# Shaping a minibinder against adenylate kinase

The target is a Bacteroidota protein annotated as adenylate kinase, and the sequence may cover just one domain. The site spreads across a short strand and the helices and loops around it, mixing aromatic, polar and charged side chains.

Target sequence: MRIHILGASGSGTTTLGQHLYQRTGIPHFDSDYYFWLPTTPPFLEKRNPDERMAMLNGDLAGLKSYILTGSVVSWGESMKSKFDLIIFLTIPPAIRLERLRRRELERYGEIIYTNPERNKQHLDFMEWAAGYDQENFSGRSKIGQERWLAEVTCPVLRIEGDTTIEERMTQSLAKIEELSRNGLHSGMS

Starting binder, a helical design of 88 residues: MSNRERFRRLERLLERLRREAPNMTPEEFRERLRRIMREVLEGVAISFEEVEPEFEALLRRYSNPRERAEYALHAFMRWLARAEARRR

Modelled complex:
């Protein structure tokens, strides 16, 4: 089972991927590892697109099952057929942005508030992150992800609202089980 | 030992390290994390020396103990996948 978990920053895609690995044994990978060069601080420099694809394909090679968290919407046409299931997480914008603010504080410490240059970077990031839910946002957006999802050929499980990890796991495991049963019977088609 | 068991062992070791982190210097934390990552690769068909550059890049990228633990788990998943691919 090849699974993609898609959503905005702060939507909990990585957490769900980790929990699914623990329950199913399906190995979990995160797209941010491939997308970004390992700089200090992180998330400053993008990896070359051909290199990120070579790294990802190399790590996934020979695997019959995997979970890939984090958007691959802009990674090329081949990604549209690489999955058997996509799980699309959406949560209320205010909850998502508060999670991101806490993560920024945990990651960098109080300098995001006390240092003027770091505070500006933090505010710019929070503004960019808020753009996800806005129409005509040029960055990563819900509308952009929805457009991409309309072009994929696999089932899409939508999990919407302020859901708990338990609710997400219940829905995800049920869908995985359904598709596994249908795959056993699909020899008729 | 299965790879899922290895991963759970790493999770427990990293959680303990994270809890102890406030009582360590940054250098002590780095050396403890290095020893943990080397230990959990015992019996895996990939050596720590082979993945050490990737581990060092992780340390340069993340200074926060929580993030270091989180991304160490992710790195270990990739290393286990590479080791499994080599068998076939």
């Amino acid at each position: 089972m090849r699974i993609h978990i898609l959503g905005a920053s702060g939507s909990g895609t990585t957490t769900l991927g980790q929990h699914l690995y623990q329950r199913t044994g399906i190995p979990h990978f995160d797209s941010d590892y491939y997308f970004w060069l390992p700089t200090t601080p992180p998330f400053l420099e993008k990896r070359n697109p051909d290199e990120r694809m070579a790294m990802l394909n190399g790590d996934l090679a020979g695997l019959k099952s995997y979970i890939l968290t984090g958007s691959v919407v802009s990674w090329g046409e081949s990604m549209k057929s690489k999955f058997d299931l996509i799980i699309f997480l959406t949560i209320p914008p205010a909850i998502r942005l508060e999670r991101l603010r806490r993560r920024e504080l945990e990651r960098y410490g109080e300098i995001i508030y006390t240092n003027p240059e770091r505070n500006k970077q933090h505010l710019d990031f929070m503004e960019w992150a808020a753009g996800y839910d806005q129409e005509n946002f040029s960055g990563r957006s819900k509308i952009g992800q929805e457009r991409w999802l309309a072009e994929v050929t696999c089932p899409v499980l939508r999990i919407e609202g302020d859901t708990t990890i338990e609710e997400r796991m219940t829905q995800s495991l049920a869908k995985i089980e359904e598709l596994s049963r249908n795959g056993l019977h699909s020899g008729m088609s | 030992m299965s790879n899922r068991e290895r991963f759970r062992r790493l999770e427990r070791l990293l959680e303990r390290l994270r809890r102890e982190a406030p009582n360590m210097t940054p250098e002590e934390f780095r050396e403890r994390l290095r020893r943990i990552m080397r230990e959990v690769l015992e019996g895996v068909a990939i050596s720590f020396e082979e993945v050490e550059p990737e581990f060092e890049a992780l340390l340069r990228r993340y200074s926060n103990p929580r993030e270091r633990a989180e991304y160490a788990l992710h790195a270990f998943m990739r290393w286990l996948a590479r080791a499994e691919a080599r068998r076939r």

All structures and effects described here come from computation, and none was measured in an experiment. Each mutant is made from the current lead, the best design so far, and compared with it.

## The binder's first helix and the target's aromatic surface

Problem: Binder R4, in helix 1, hydrogen-bonds to the backbone of target T24, while R66, in helix 4, grazes target E106. What does R4->V/R66->Y do?

Solution: Computed binding goes up sharply, and this mutant becomes the current lead. V4 rests against target Y21 and Q22, and Y66 against E106 and R107. Binder N64 and E67 gain hydrogen bonds to the target's R107 backbone and Y108, respectively. Better packing at both places probably helps, though neither substitution is tested alone.

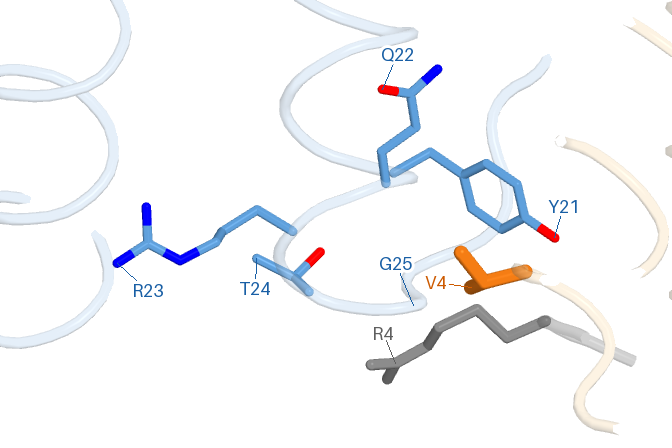
R4->V near target Y21, Q22 and T24, with the old side chain gray, the new one orange and target residues blue. These views use one predicted model apiece and draw its polar contacts as dashes; the text goes by what most predictions agree on, which may be fewer bonds.

Problem: Binder F7 lies against target Y21, and loop residue Y62 against target P38. How does F7->R/Y62->M fare?

Solution: The mutant is expected to be a weaker binder and is dropped. Both positions keep their partners and new contacts form around target P38, but binder E11 loses its hydrogen bond to target Q22. Flexible chains may cover these target rings less well than aromatics do.

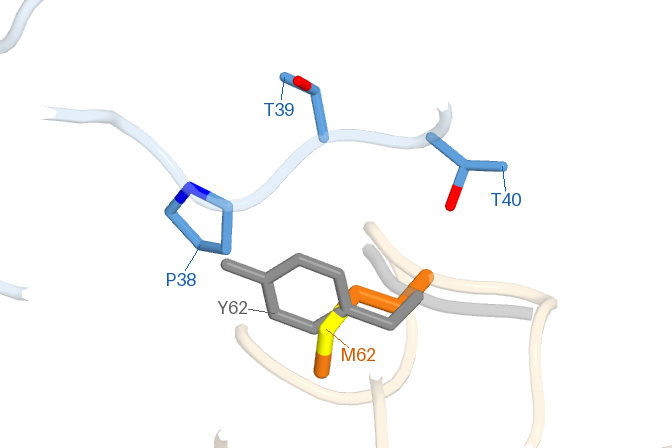
Y62->M beside target P38, T39 and T40.

Problem: Binder R61, in helix 3, touches target P38 and bonds through its backbone to T40. Binder H74, in helix 4, sits among target F29, D30, Y33 and Y34, hydrogen-bonding to the D30 backbone. What follows from R61->Q/H74->Y?

Solution: Computed binding falls steeply, so the lead stands. The binder shifts, Y74 meets target T14 and D30, and both hydrogen bonds disappear. Tyrosine may be too large for the histidine's niche, although Q61 could contribute.

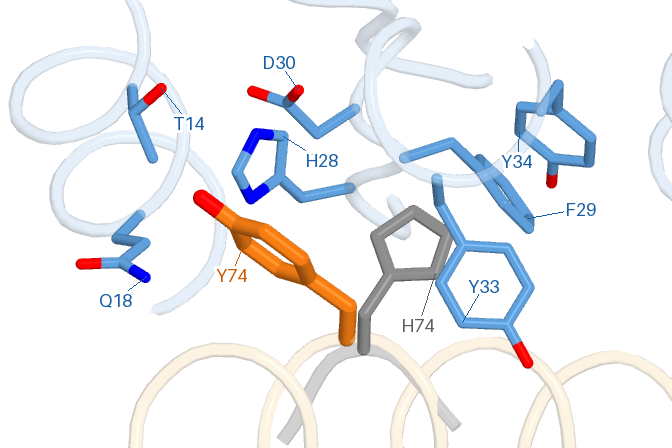
H74->Y with target T14, F29, D30, Y33 and Y34.

Problem: In helix 4, binder E67 touches target P42 and hydrogen-bonds to Y108, while E70 forms a salt bridge with target R107. What about E67->V/E70->K?

Solution: A much weaker binder is expected, and the pair is discarded. No reliable bound arrangement emerges. The likely reasons are that valine cannot make the hydrogen bond and that lysine brings positive charge toward an arginine.

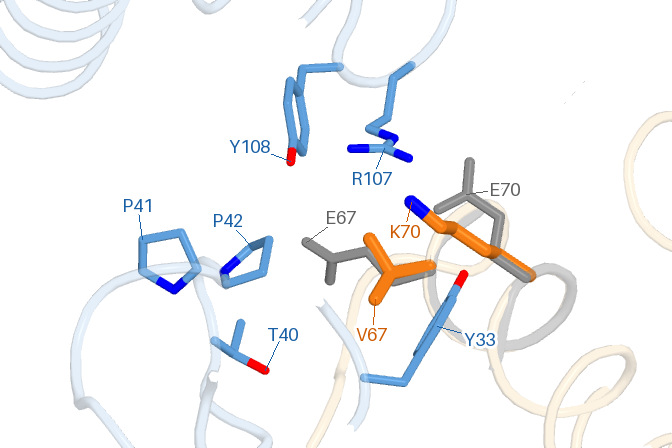
E67->V/E70->K laid onto the earlier design's pose, near target P42, R107 and Y108.

Problem: Binder N3 and F7 both meet target Y21, the first through a backbone hydrogen bond and the second through packing. What happens with N3->H/F7->S?

Solution: Computed binding goes far down, leaving the lead unchanged. The mutant cannot be placed on the target with confidence. Losing the phenylalanine ring is a plausible cause, but its effect cannot be separated from that of H3.

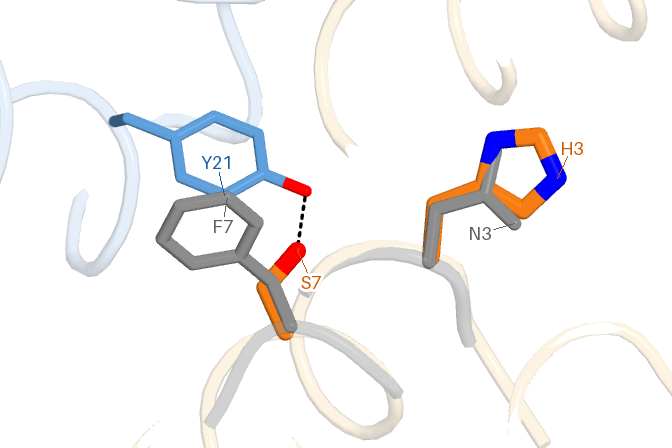
N3->H/F7->S beside target Y21.

## Helix 4 and the loop leading into it

Problem: Binder loop residue N64 bonds to the target's R107 backbone and touches Y108, while A85, late in helix 4, has no lasting contact. What does N64->H/A85->V bring?

Solution: This mutant is expected to be a stronger binder and becomes the current lead. H64 keeps both contacts, V85 reaches target G62 and L63, and binder R88 bonds to the G62 backbone. A few contacts lapse, including the bond from binder R61 to target T40. Added nonpolar coverage may explain the gain, though the credit belongs to the pair.

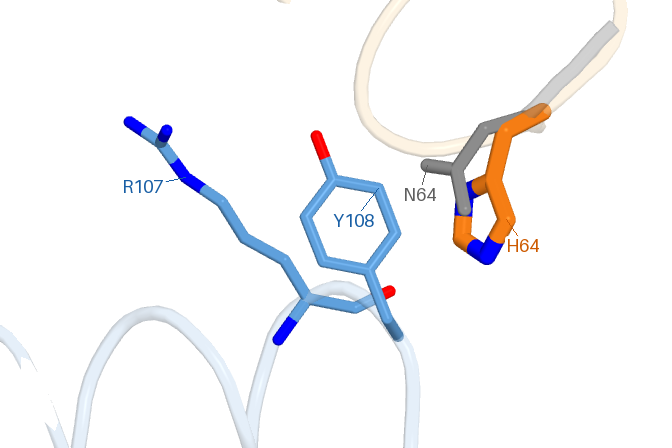
N64->H beside target R107 and Y108.

Problem: Binder R8, in helix 1, only brushes target Q22, and A81, in helix 4, rests on target L63. How does R8->F/A81->G turn out?

Solution: Computed binding drops heavily, and neither substitution is kept. There is no dependable model of the complex. Glycine removes a packing methyl group and may loosen the helix, while losing the arginine could also matter.

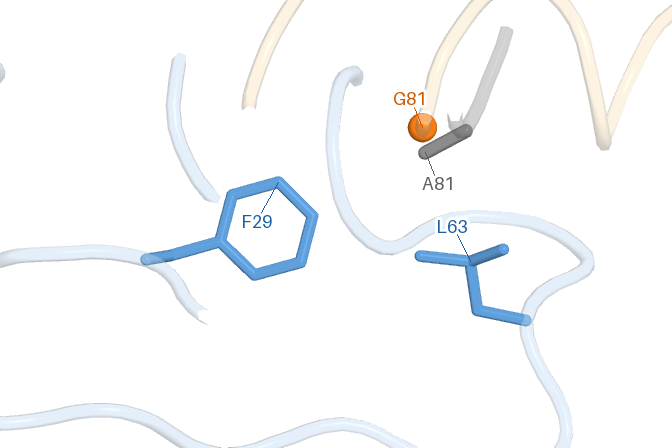
A81->G near target F29 and L63.

Problem: Binder Y66 leans on target R107, and A81 on target L63. What comes of Y66->E/A81->G?

Solution: The lead stays, as this is expected to be a far weaker binder. E66 finds no steady partner despite the nearby arginine, G81 hardly reaches L63, and target Y108 loses packing from binder H64 and its bond to E67. Lost packing at both ends of the helix may be responsible.

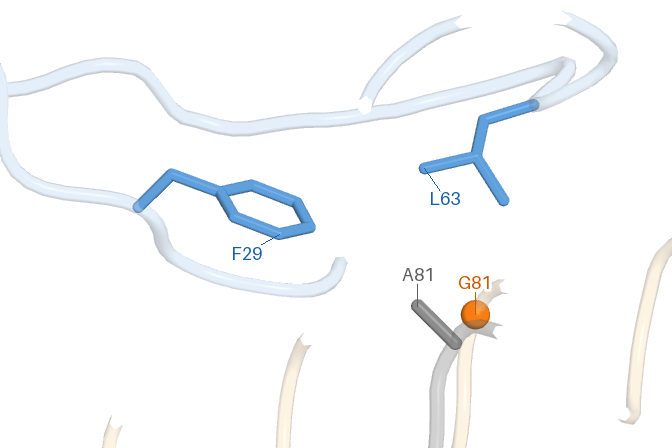
A81->G with target F29 and L63.

Problem: Binder H64 contacts target R107 and Y108, while M77, midway along helix 4, fits against target Y21, P27 and H28. What does H64->N/M77->F do?

Solution: Computed binding goes down greatly, so the mutant is set aside. Its position on the target is uncertain. Since earlier leads accommodate N64, suspicion falls on the rigid phenylalanine, which may not fit where methionine can bend.

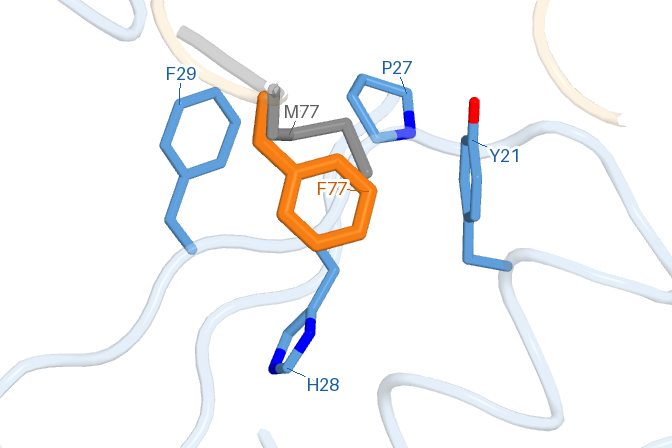
M77->F among target Y21, P27, H28 and F29.

Problem: Binder E67 now hydrogen-bonds to target T40 and Y108 and lies against the latter. What is the effect of E67->D?

Solution: Computed binding is about the same, and the lead keeps E67. D67 retains the Y108 contacts and touches target P42, without the T40 bond. Either acid length apparently serves the tyrosine.

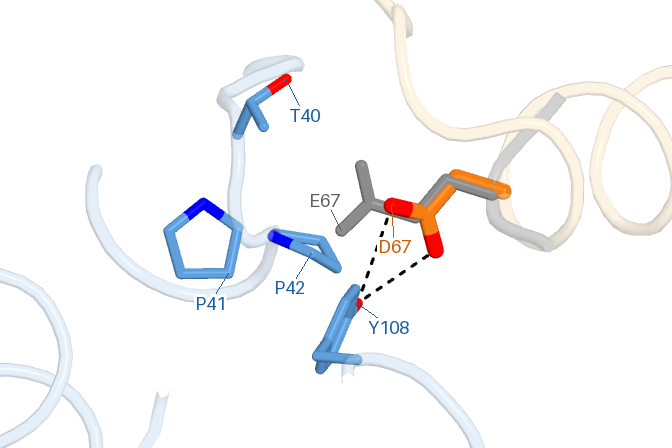
E67->D near target T40, P42 and Y108.

Problem: In helix 4, binder Y66 touches target R107, and Y71 touches target Y33. How does Y66->I/Y71->F compare?

Solution: Predicted binding holds roughly level, and the pair is not adopted. I66 lies against target R107 and Y108, and F71 stays on Y33. This suggests that packing matters more here than either hydroxyl group.

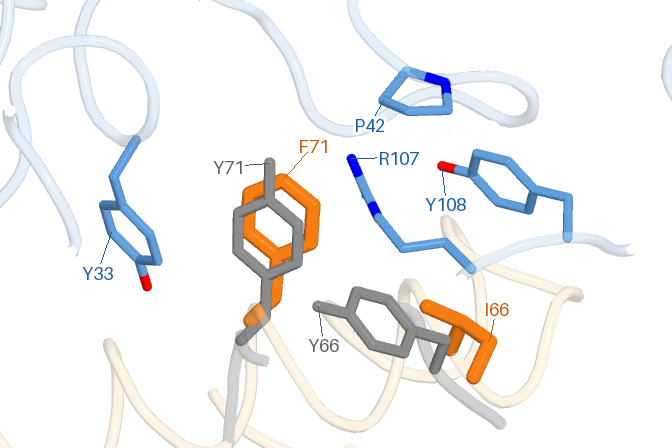
Y66->I/Y71->F with target Y33, P42, R107 and Y108.

Problem: Binder R78, in helix 4, touches target F29, hydrogen-bonds to Y33 and forms a salt bridge with D59. What about R78->K?

Solution: Little changes in computed binding, so R78 stays. Lysine gives up Y33 but preserves the F29 contact and the salt bridge, which appear to be the useful features.

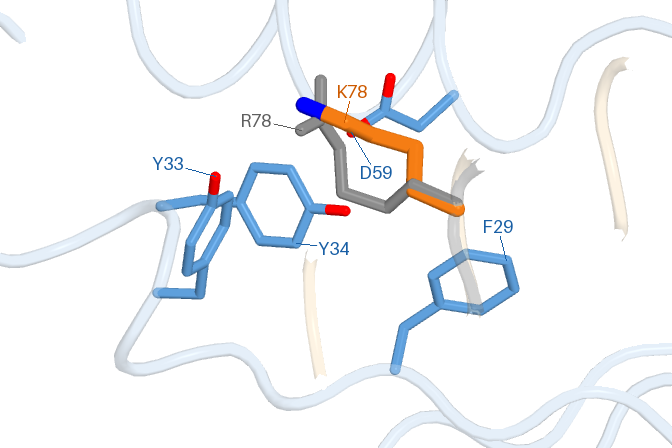
R78->K among target F29, Y33, Y34 and D59.

## The target's loops and central strand

Problem: Binder R61 now touches only target P38. What does R61->H do?

Solution: Computed binding goes up, making this the current lead. H61 sits against P38, and its backbone regains the hydrogen bond to target T40. The compact ring may suit the proline and position the main chain better.

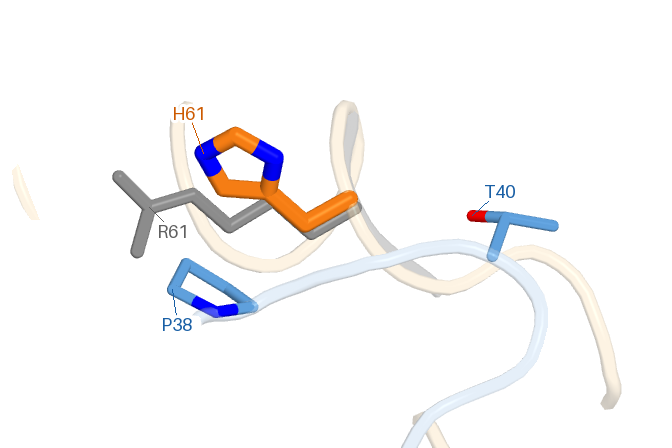
R61->H beside target P38 and T40.

Problem: Binder R8 skims target Q22, while H74 touches target F29, Y33 and Y34 and bonds to the D30 backbone. What follows from R8->D/H74->M?

Solution: A weaker binder is expected, and the lead is retained. D8 remains peripheral, and M74 touches target D30 and Y33 without the hydrogen bond. That loss could matter, but so could the charge reversal at position 8.

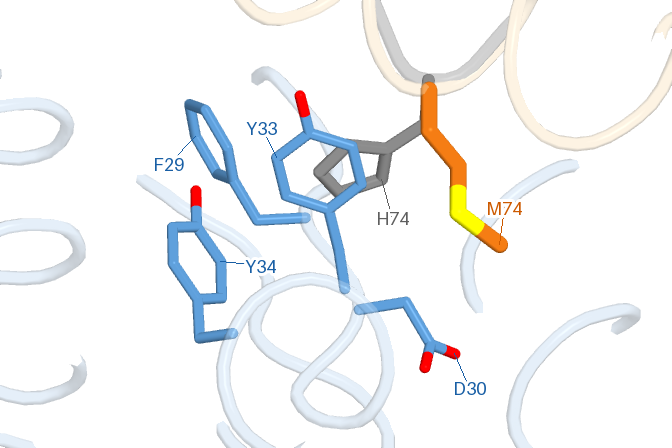
H74->M among target F29, D30, Y33 and Y34.

Problem: Binder R8 has just that glancing contact with target Q22. What does R8->D do alone?

Solution: Computed binding goes down sharply, and R8 is kept. D8 still hardly meets Q22, yet binder H74 loses its contact with target F29 and its bond to D30. Local contacts do not explain this, though altered charge balance might. The preceding double mutant suffers less, so its decline cannot be pinned on M74.

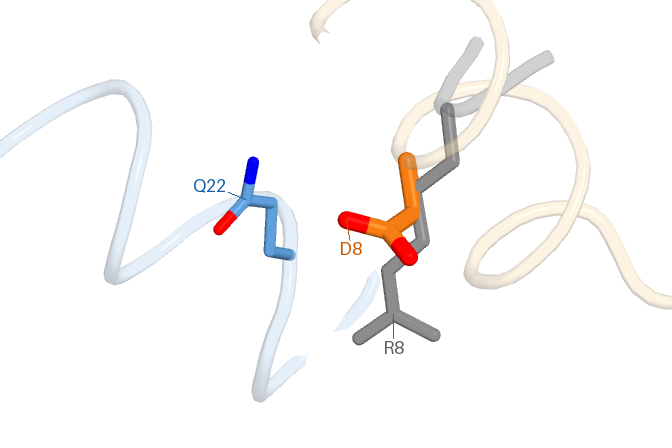
R8->D near target Q22.

Problem: Binder V85 covers G62 and L63 in a target loop. How does V85->I fare?

Solution: The mutant is expected to bind about as well, and V85 remains. Isoleucine touches the same residues, so its extra carbon seems to add little.

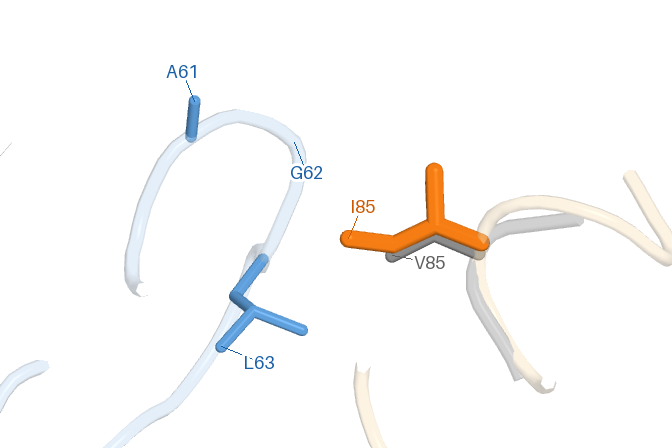
V85->I beside target A61, G62 and L63.

Problem: Binder R78 touches target F29 and pairs with D59, while V85 rests on target G62 and L63. What happens with R78->N/V85->G?

Solution: Computed binding plunges, and the mutant is discarded. No trustworthy placement is found. Asparagine cannot form the salt bridge and glycine offers no side chain for packing, so either or both may be responsible.

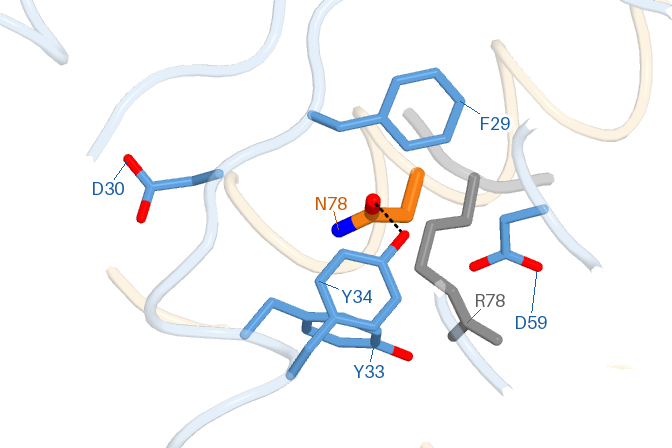
R78->N near target F29, Y33 and D59.

Problem: Binder loop residue S63 makes marginal contact with target T40. What does S63->T change?

Solution: Computed binding is essentially unchanged, and S63 stays. Threonine also just grazes T40, so its methyl group probably finds little to cover.

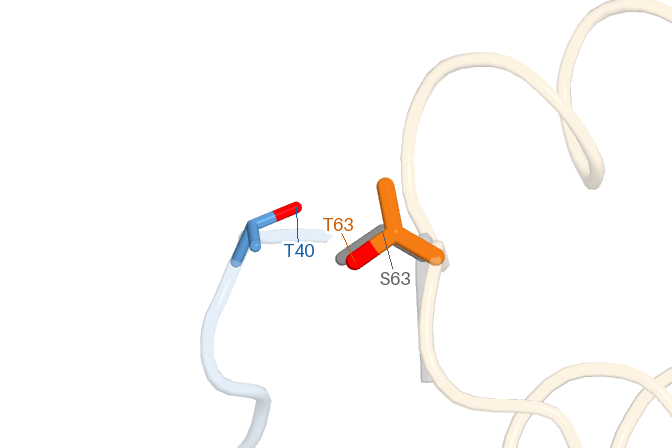
S63->T beside target T40.

## The whole interface

The best design carries R4->V/R61->H/N64->H/R66->Y/A85->V. It is expected to be a much stronger binder than the start, and its interface is predicted with confidence.

Final sequence: MSNVERFRRLERLLERLRREAPNMTPEEFRERLRRIMREVLEGVAISFEEVEPEFEALLRHYSHPYERAEYALHAFMRWLARAEVRRR

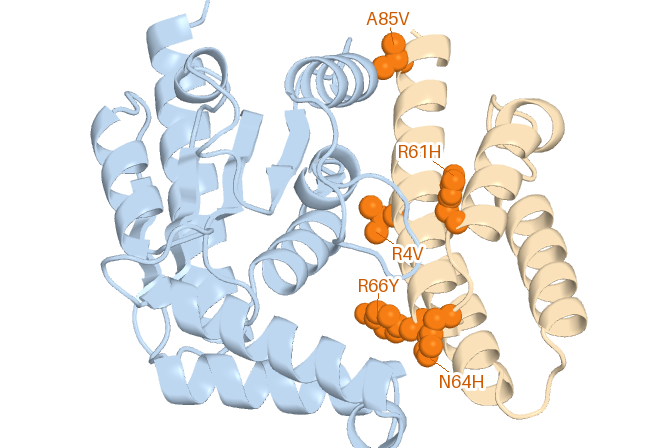
The final complex, with the target pale blue, the binder pale orange and side chains that differ from the start as orange spheres.

The predictions favor a binder whose helix 4 carries most of the interface. At its center, H74 bonds to the target's D30 backbone amid aromatic rings, flexible M77 fits target Y21, P27 and H28, and an aromatic at 71 meets target Y33. Arginine or lysine at 78 pairs with target D59. At one end, target R107 and Y108 are served by tyrosine or isoleucine at binder position 66 and an acid at 67. At the other, target L63 is covered by alanine at 81 and valine or isoleucine at 85.

Beside this helix, the predictions favor nonpolar binder residues at 4 and 7 against target Y21, histidine at 61 against target P38, and keeping R8 despite its sparse contacts. They disfavor aspartate at binder position 8. With less certainty, because the substitutions come in pairs, they also argue against glycine in helix 4, tyrosine at 74, phenylalanine at 77, losing the ring at 7, and removing the charges that face the target at 67, 70 and 78.